Side-chain requirements of a nanobody directed at a bacterial peptidyl-prolyl cis-trans isomerase

The site on this bacterial peptidyl-prolyl cis-trans isomerase posed a problem of mixed chemistry. Aromatic and aliphatic side chains lay among arginines, glutamines and exposed loop backbone, so a binder had to cover nonpolar surface while satisfying the polar groups beside it. All structures and binding outcomes reported here were computed, not measured.

Target sequence: MKKSLLTGLVLSALSLPSFATEVDIHTNLGNIRVDLNEQAAPNTVKNFLRYVDEGFYEGVIFHRVIKGFMVQGGGFTPDLERKTTHRAIAYEGNNGLYNQRGTLAMARTNDPNSATSQFFINHVDNAFLNHGARGGAGYTVFAEVISGMEVVDQIANVPTRTVGSYQNVPSTPVTIEKITRVN

Starting nanobody sequence: QVQLQESGGGLVQAGDSLRLSCAASGRTLSIFTMGWFRQAPGKEREFVAASDWTTSYADSVKGRFTISRNNAKNTVYLQMNSLKPEDTAVYYCVASTSPNFDSMSKPSDYAYWGQGTQVTVSS

The predicted pose of the binder on its target:
Amino acid sequence: MKKSLLTGLVLSALSLPSFATEVDIHTNLGNIRVDLNEQAAPNTVKNFLRYVDEGFYEGVIFHRVIKGFMVQGGGFTPDLERKTTHRAIAYEGNNGLYNQRGTLAMARTNDPNSATSQFFINHVDNAFLNHGARGGAGYTVFAEVISGMEVVDQIANVPTRTVGSYQNVPSTPVTIEKITRVN
Amino acid sequence: QVQLQESGGGLVQAGDSLRLSCAASGRTLSIFTMGWFRQAPGKEREFVAASDWTTSYADSVKGRFTISRNNAKNTVYLQMNSLKPEDTAVYYCVASTSPNFDSMSKPSDYAYWGQGTQVTVSS
Repeated sequence: MKKSLLTGLVLSALSLPSFATEVDIHTNLGNIRVDLNEQAAPNTVKNFLRYVDEGFYEGVIFHRVIKGFMVQGGGFTPDLERKTTHRAIAYEGNNGLYNQRGTLAMARTNDPNSATSQFFINHVDNAFLNHGARGGAGYTVFAEVISGMEVVDQIANVPTRTVGSYQNVPSTPVTIEKITRVN
Repeated sequence: QVQLQESGGGLVQAGDSLRLSCAASGRTLSIFTMGWFRQAPGKEREFVAASDWTTSYADSVKGRFTISRNNAKNTVYLQMNSLKPEDTAVYYCVASTSPNFDSMSKPSDYAYWGQGTQVTVSS
């Protein structure tokens, strides 16, 4: 009569490891590894990976760097010429992710449906960028840094200056050499 | 929250200069695109100038008006030279959420608006 009672532990079965899409952002200041959240921002991640797979980000800079706020790149060459992009994507920022230190979000115009290739990495927590923080759309978080946050901090601390009418430009270009898939 | 307060408006004669100021409170200006719109009586709000990581102007003011900013003082300026009677309007300081990247020349591009300052240019 002792045996048949041991069978009551099936509920822990669903701890499957999460398979995440990861990329390495190779910069001239070091490497940044990020985990892309396809579940929270599926079209945003698809769009970002499209640019990655096309080699679009090769030689593109972090053109706008603000210590204590964010580091922004993905749209300009070192001579500050904007690259031609694909069509803008729809806003996915109501996805339960927050603009916290080390997260990646899409840059855009004031139209929430205007993101293309530009992204930023939050240097600090930026709750005012979150969906609903100003009564409407925020900025779509789609990834987080899982390795190399010290490289992000280095980028955030580079000297900046005004170049012509451009503000907060790194005095020495911070260049994305390439972005590669890890898996 | 950002609060914007314009100053420096007034009555001037054609050919004169004025400098408008816009003080921001609540947040530092370095994270915002800042700009100026104007509205003449009975007309729609018209783009004047924007300063973000680049600078742009409406064709009607290019060469006469200069936008500038002092992020340390949380202030944006509009220097208006060679004023014409057609420049008569209420001038609004505007701001939007950074990290925006494109030309922002429509009123709908801006989340925050000041109260406005009157500029009157007599002939």

Residues were numbered sequentially along each chain, without an antibody numbering scheme. Each variant carried substitutions in the binder and was compared with its parent, the best design up to that point.

1. N100E replaced a CDR3 asparagine that lay against target R108 and T109 and hydrogen-bonded to target Y139. The model suggested that this left affinity lower than before, and the parent was kept. The variant could not be placed reliably. Despite the nearby arginine, a longer, charged side chain may have been a poor substitute for the neutral amide.

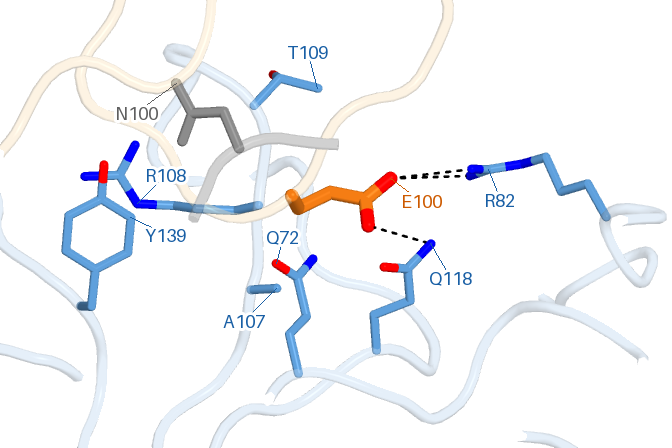
N100E with target R108, T109 and Y139, showing the old side chain in gray, the new one in orange and target residues in blue. Here and below, any dashes link polar atoms that lie close in one sampled model; a bond that most other predictions lack is treated as absent in the text.

2. D52H and P107N were made together. In CDR2, D52 had a backbone hydrogen bond to target Q167, while P107 in CDR3 had no persistent contact. Taking on both was predicted to improve binding greatly, and this variant became the parent. H52 only grazed target R64 and Q167, and N107 made no lasting contact. However, binder T55 gained hydrogen bonds to the backbone of target S165 and to Q167, and binder T97 met target F69. The loops may have settled more favorably, though neither substitution could be credited alone.

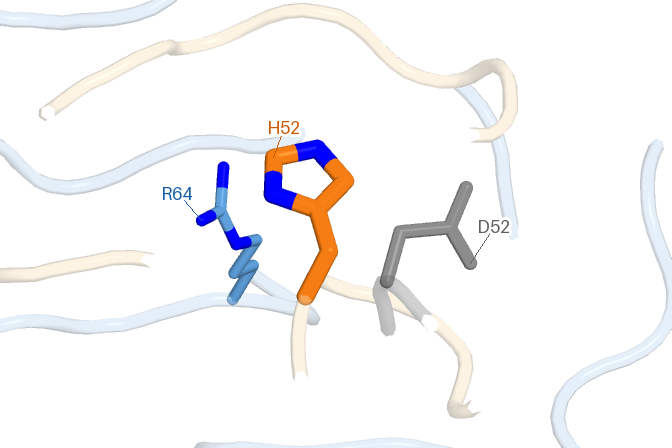
D52H beside target R64.

3. N100E was made in the new parent, where the asparagine both touched and hydrogen-bonded to target Y139. The variant was expected to bind much more weakly and was dropped. Again no dependable pose emerged, consistent with a need for a short, uncharged side chain here.

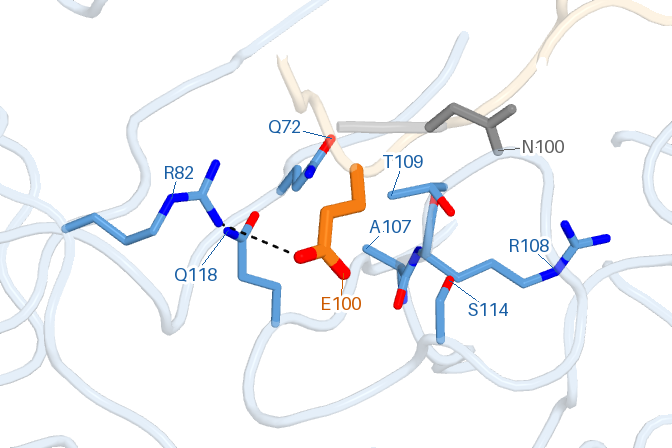
N100E among target Q72, R108, T109 and Q118.

4. H52Y enlarged the CDR2 ring that had brushed target R64 and Q167. In the prediction it looked like a far worse binder, so histidine stayed. Tyrosine rested against R64, but binder T55 lost its hydrogen bonds to target S165 and Q167, and binder I31 left target I66. The larger ring probably made its own contact at the expense of its neighbors.

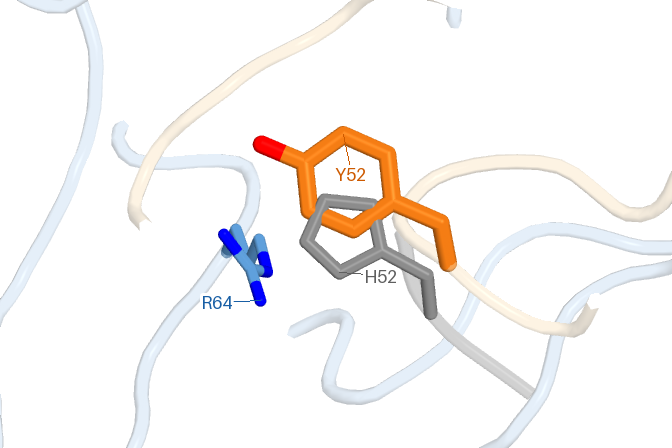
H52Y beside target R64.

5. W53Y was paired with K106Q. The CDR2 tryptophan contacted target H63, R64, F76, Y166, Q167 and V169 and shared a backbone hydrogen bond with Q167, whereas K106 in CDR3 scarcely reached target N110. The variant underperformed the parent by a wide margin in modelled binding and was discarded. No trustworthy pose was obtained, although the tryptophan's broad contacts made its loss the likelier cause.

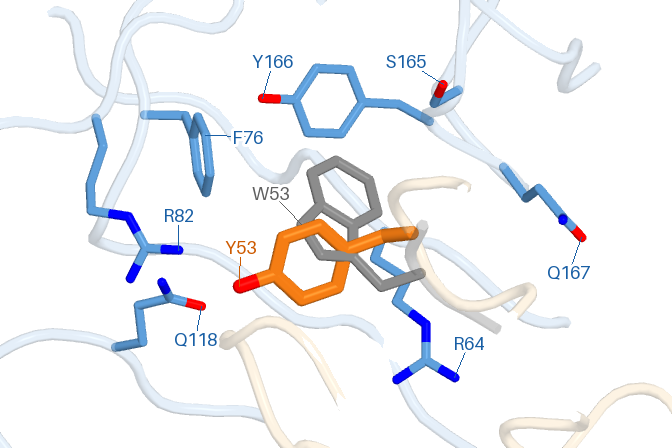
W53Y with target R64, F76, Y166 and Q167.

6. W53Y was then made alone, exchanging the same extensively engaged indole for a phenol. The computed complex was much less stable, and tryptophan was retained. Tyrosine kept the backbone bond and hydrogen-bonded to target H63 and Q118, but no longer rested against Q167 or V169, and binder I31 lost target I66. The new polar bonds apparently did not repay the lost nonpolar coverage.

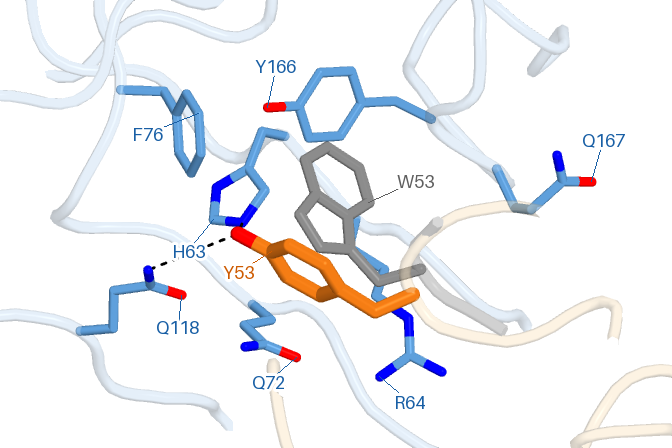
W53Y with target H63, R64, F76, Q118 and Y166.

7. P99F and M104S both altered CDR3. P99 sat against target F120, L129 and Y139, with its backbone hydrogen-bonded to target Q72; M104 had no consistent partner. The model indicated much lower affinity, and the parent stood. The binding mode was unresolved. Phenylalanine may have overfilled the hydrophobic recess or relaxed a turn held by proline, but an effect of M104S could not be excluded.

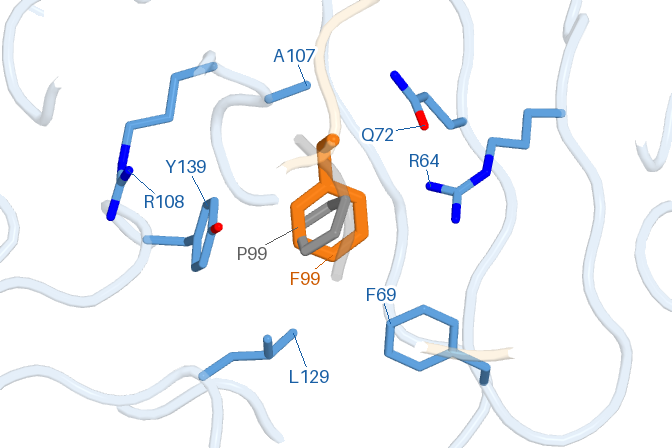
P99F with target F69, Q72, L129 and Y139.

8. I31W changed a CDR1 residue that touched target I66, G68 and F69. A large loss of binding was predicted, so isoleucine remained. The model found no convincing placement. The patch was largely nonpolar, but a rigid indole was perhaps too bulky for it.

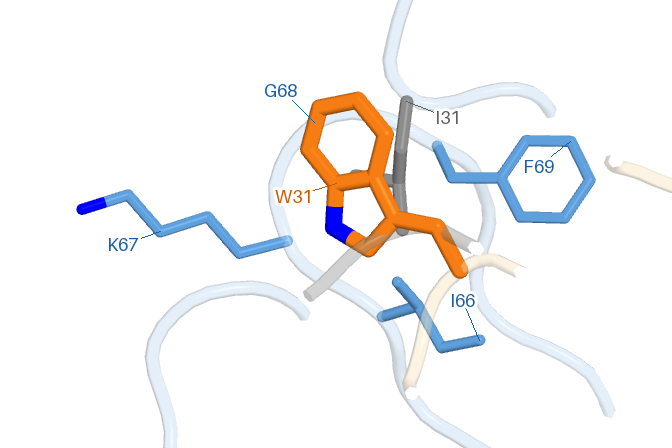
I31W beside target I66, K67, G68 and F69.

9. P99F was combined with Y110D, replacing both the proline that lay against target F120, L129 and Y139 and a CDR3 tyrosine without stable contacts. Binding was expected to be far weaker than the parent's, and neither substitution was kept. The pose was again uncertain. Its appearance in both unresolved variants cast suspicion on P99F, although it was never tested alone.

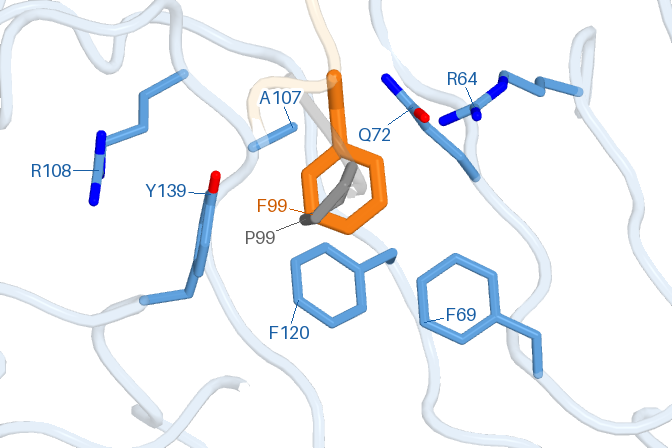
P99F with target F69, Q72, F120 and Y139.

10. N100E and M104S together removed the amide bonded to target Y139 and a methionine with no regular contact. The variant looked like a much worse binder in the model and was set aside. It had no reliable pose, as with N100E alone, so the glutamate could have accounted for the result without any contribution from serine.

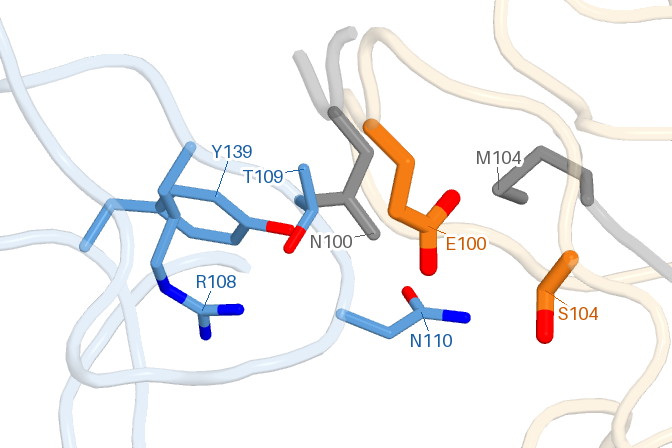
N100E and M104S with target R108, T109, N110 and Y139.

11. T97L replaced a CDR3 threonine that touched target F69 and hydrogen-bonded through its backbone to target R134. The variant outperformed the parent in predicted binding and succeeded it. Leucine contacted both F69 and target F128, while R134 now bonded to the backbone of binder D109 instead. A longer, wholly nonpolar side chain probably suited the phenylalanine faces better than a small hydroxyl-bearing one.

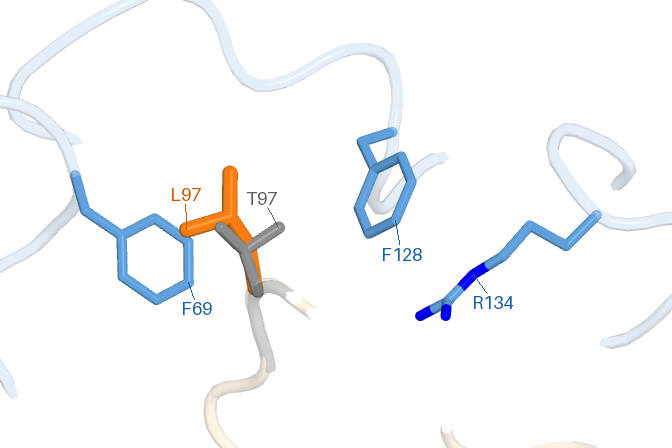
T97L with target F69, F128 and R134.

12. W53L put an aliphatic side chain in place of the indole spanning target H63, R64, F76, Y166, Q167 and V169. The modelled complex was less stable, and the parent was unchanged. Leucine kept only the Y166 contact and the backbone bond to Q167. Binder T54 gained target S165, but binder F101 lost target R82. Hydrophobicity without the indole's breadth seemed insufficient. The penalty was milder than for tyrosine, albeit in a different parent, and the contacts did not explain why.

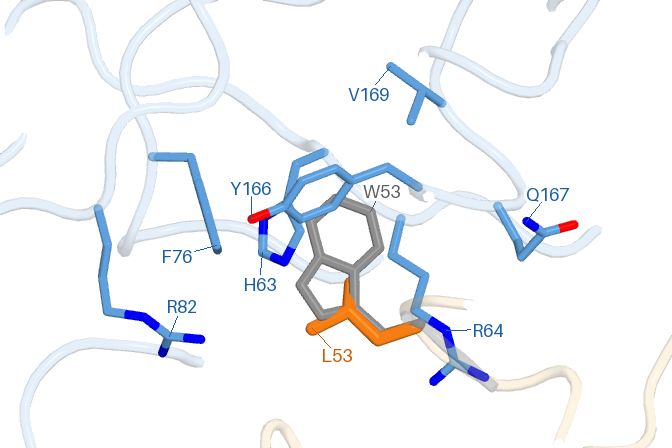
W53L with target H63, R64, F76, Y166 and V169.

13. D102W accompanied Y112K in CDR3. D102 lay against target T109, and Y112 had no sustained contact. The model pointed to a steep fall in affinity, and both were rejected. With no credible pose, crowding by tryptophan could not be distinguished from an effect of lysine on the loop itself.

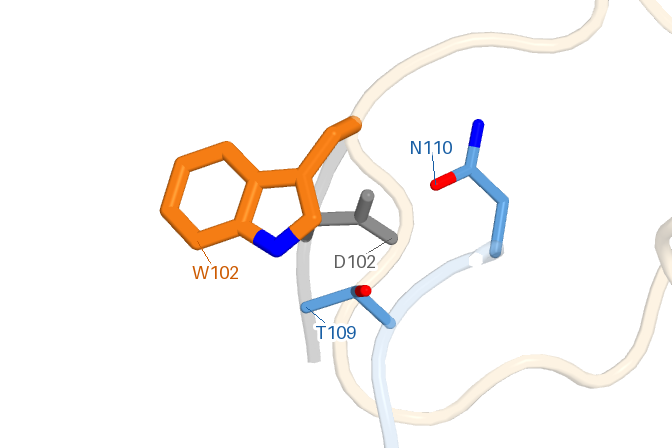
D102W near target T109 and N110.

14. W53Y was joined by Y110F, changing the tryptophan lodged between target H63, F76, Y166 and their neighbors, and a tyrosine with no steady partner. A large loss of binding was computed, so the parent remained. Y53 hydrogen-bonded to H63 and touched target R64 and Y166, but lacked the backbone bond to Q167; F110 just reached target R134. Binder S30, R69 and S98 gained hydrogen bonds to target N168, Q167 and Y139, respectively, while binder T54 and F101 lost target Y166 and R82. As with W53Y alone, added polar bonds apparently could not replace the indole's fit.

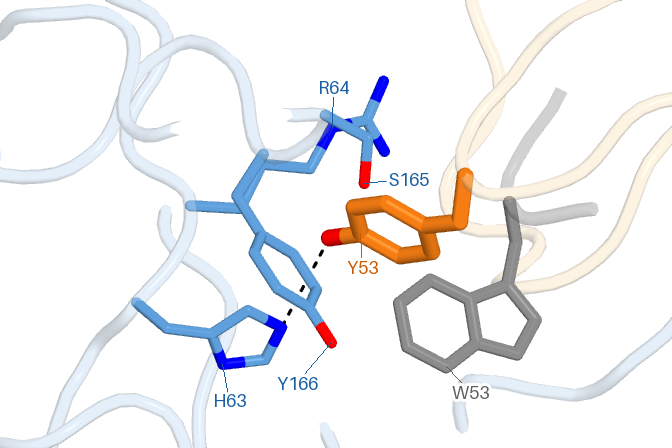
W53Y with target H63, R64, S165 and Y166, the old binder laid onto the new pose.

15. D102S and Y110R replaced the aspartate beside target T109 and the unengaged CDR3 tyrosine. Much weaker binding was expected, and neither was carried forward. S102 still touched T109 and R110 reached target F128, but the binder shifted. Its W53 lost both its contact and its backbone bond with target Q167, and its S96 lost a hydrogen bond to target R134. The added net positive charge may have been unfavorable at this arginine-rich site, though the substitutions were not separated.

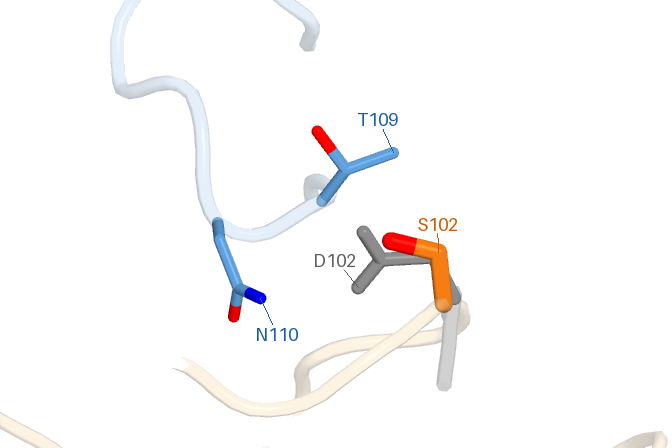
D102S near target T109 and N110.

The best design overall carried D52H, T97L and P107N. It was predicted to bind far better than the starting nanobody, with moderate confidence in the modelled interface.

Final sequence: QVQLQESGGGLVQAGDSLRLSCAASGRTLSIFTMGWFRQAPGKEREFVAASHWTTSYADSVKGRFTISRNNAKNTVYLQMNSLKPEDTAVYYCVASLSPNFDSMSKNSDYAYWGQGTQVTVSS

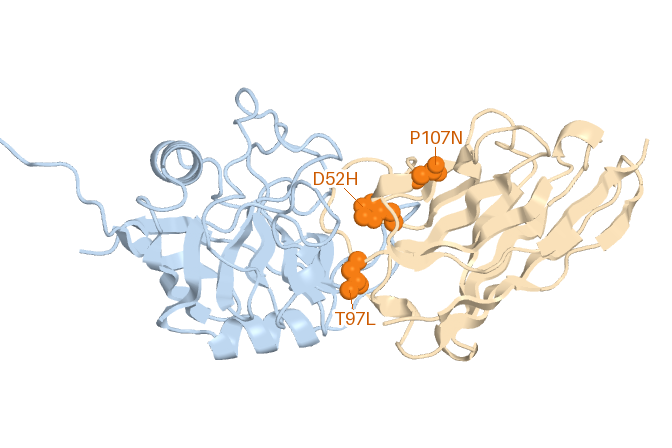
The final complex, with the target pale blue, the binder pale orange and side chains differing from the start as orange spheres.

The predictions favored an interface carried by CDR2 and CDR3. In CDR2, they favored tryptophan at position 53 against target H63, R64, F76, Y166 and V169, with the binder's backbone paired to target Q167 and S165. Histidine at 52, hydrogen-bonded to target R64 in the final model, was preferred to tyrosine. In CDR3, they favored leucine at 97 against target F69 and F128, and a neutral amide at 100 beside target Y139. P99, against target F120, L129 and Y139, appeared worth preserving, as did the untested F101, bonded to the backbone of target R108. CDR1 was better served by isoleucine than tryptophan at 31. The predictions argued against glutamate at 100, tyrosine or leucine at 53, and bulkier rings at 31 and 52; evidence against changing 99 and 102 came only from paired substitutions.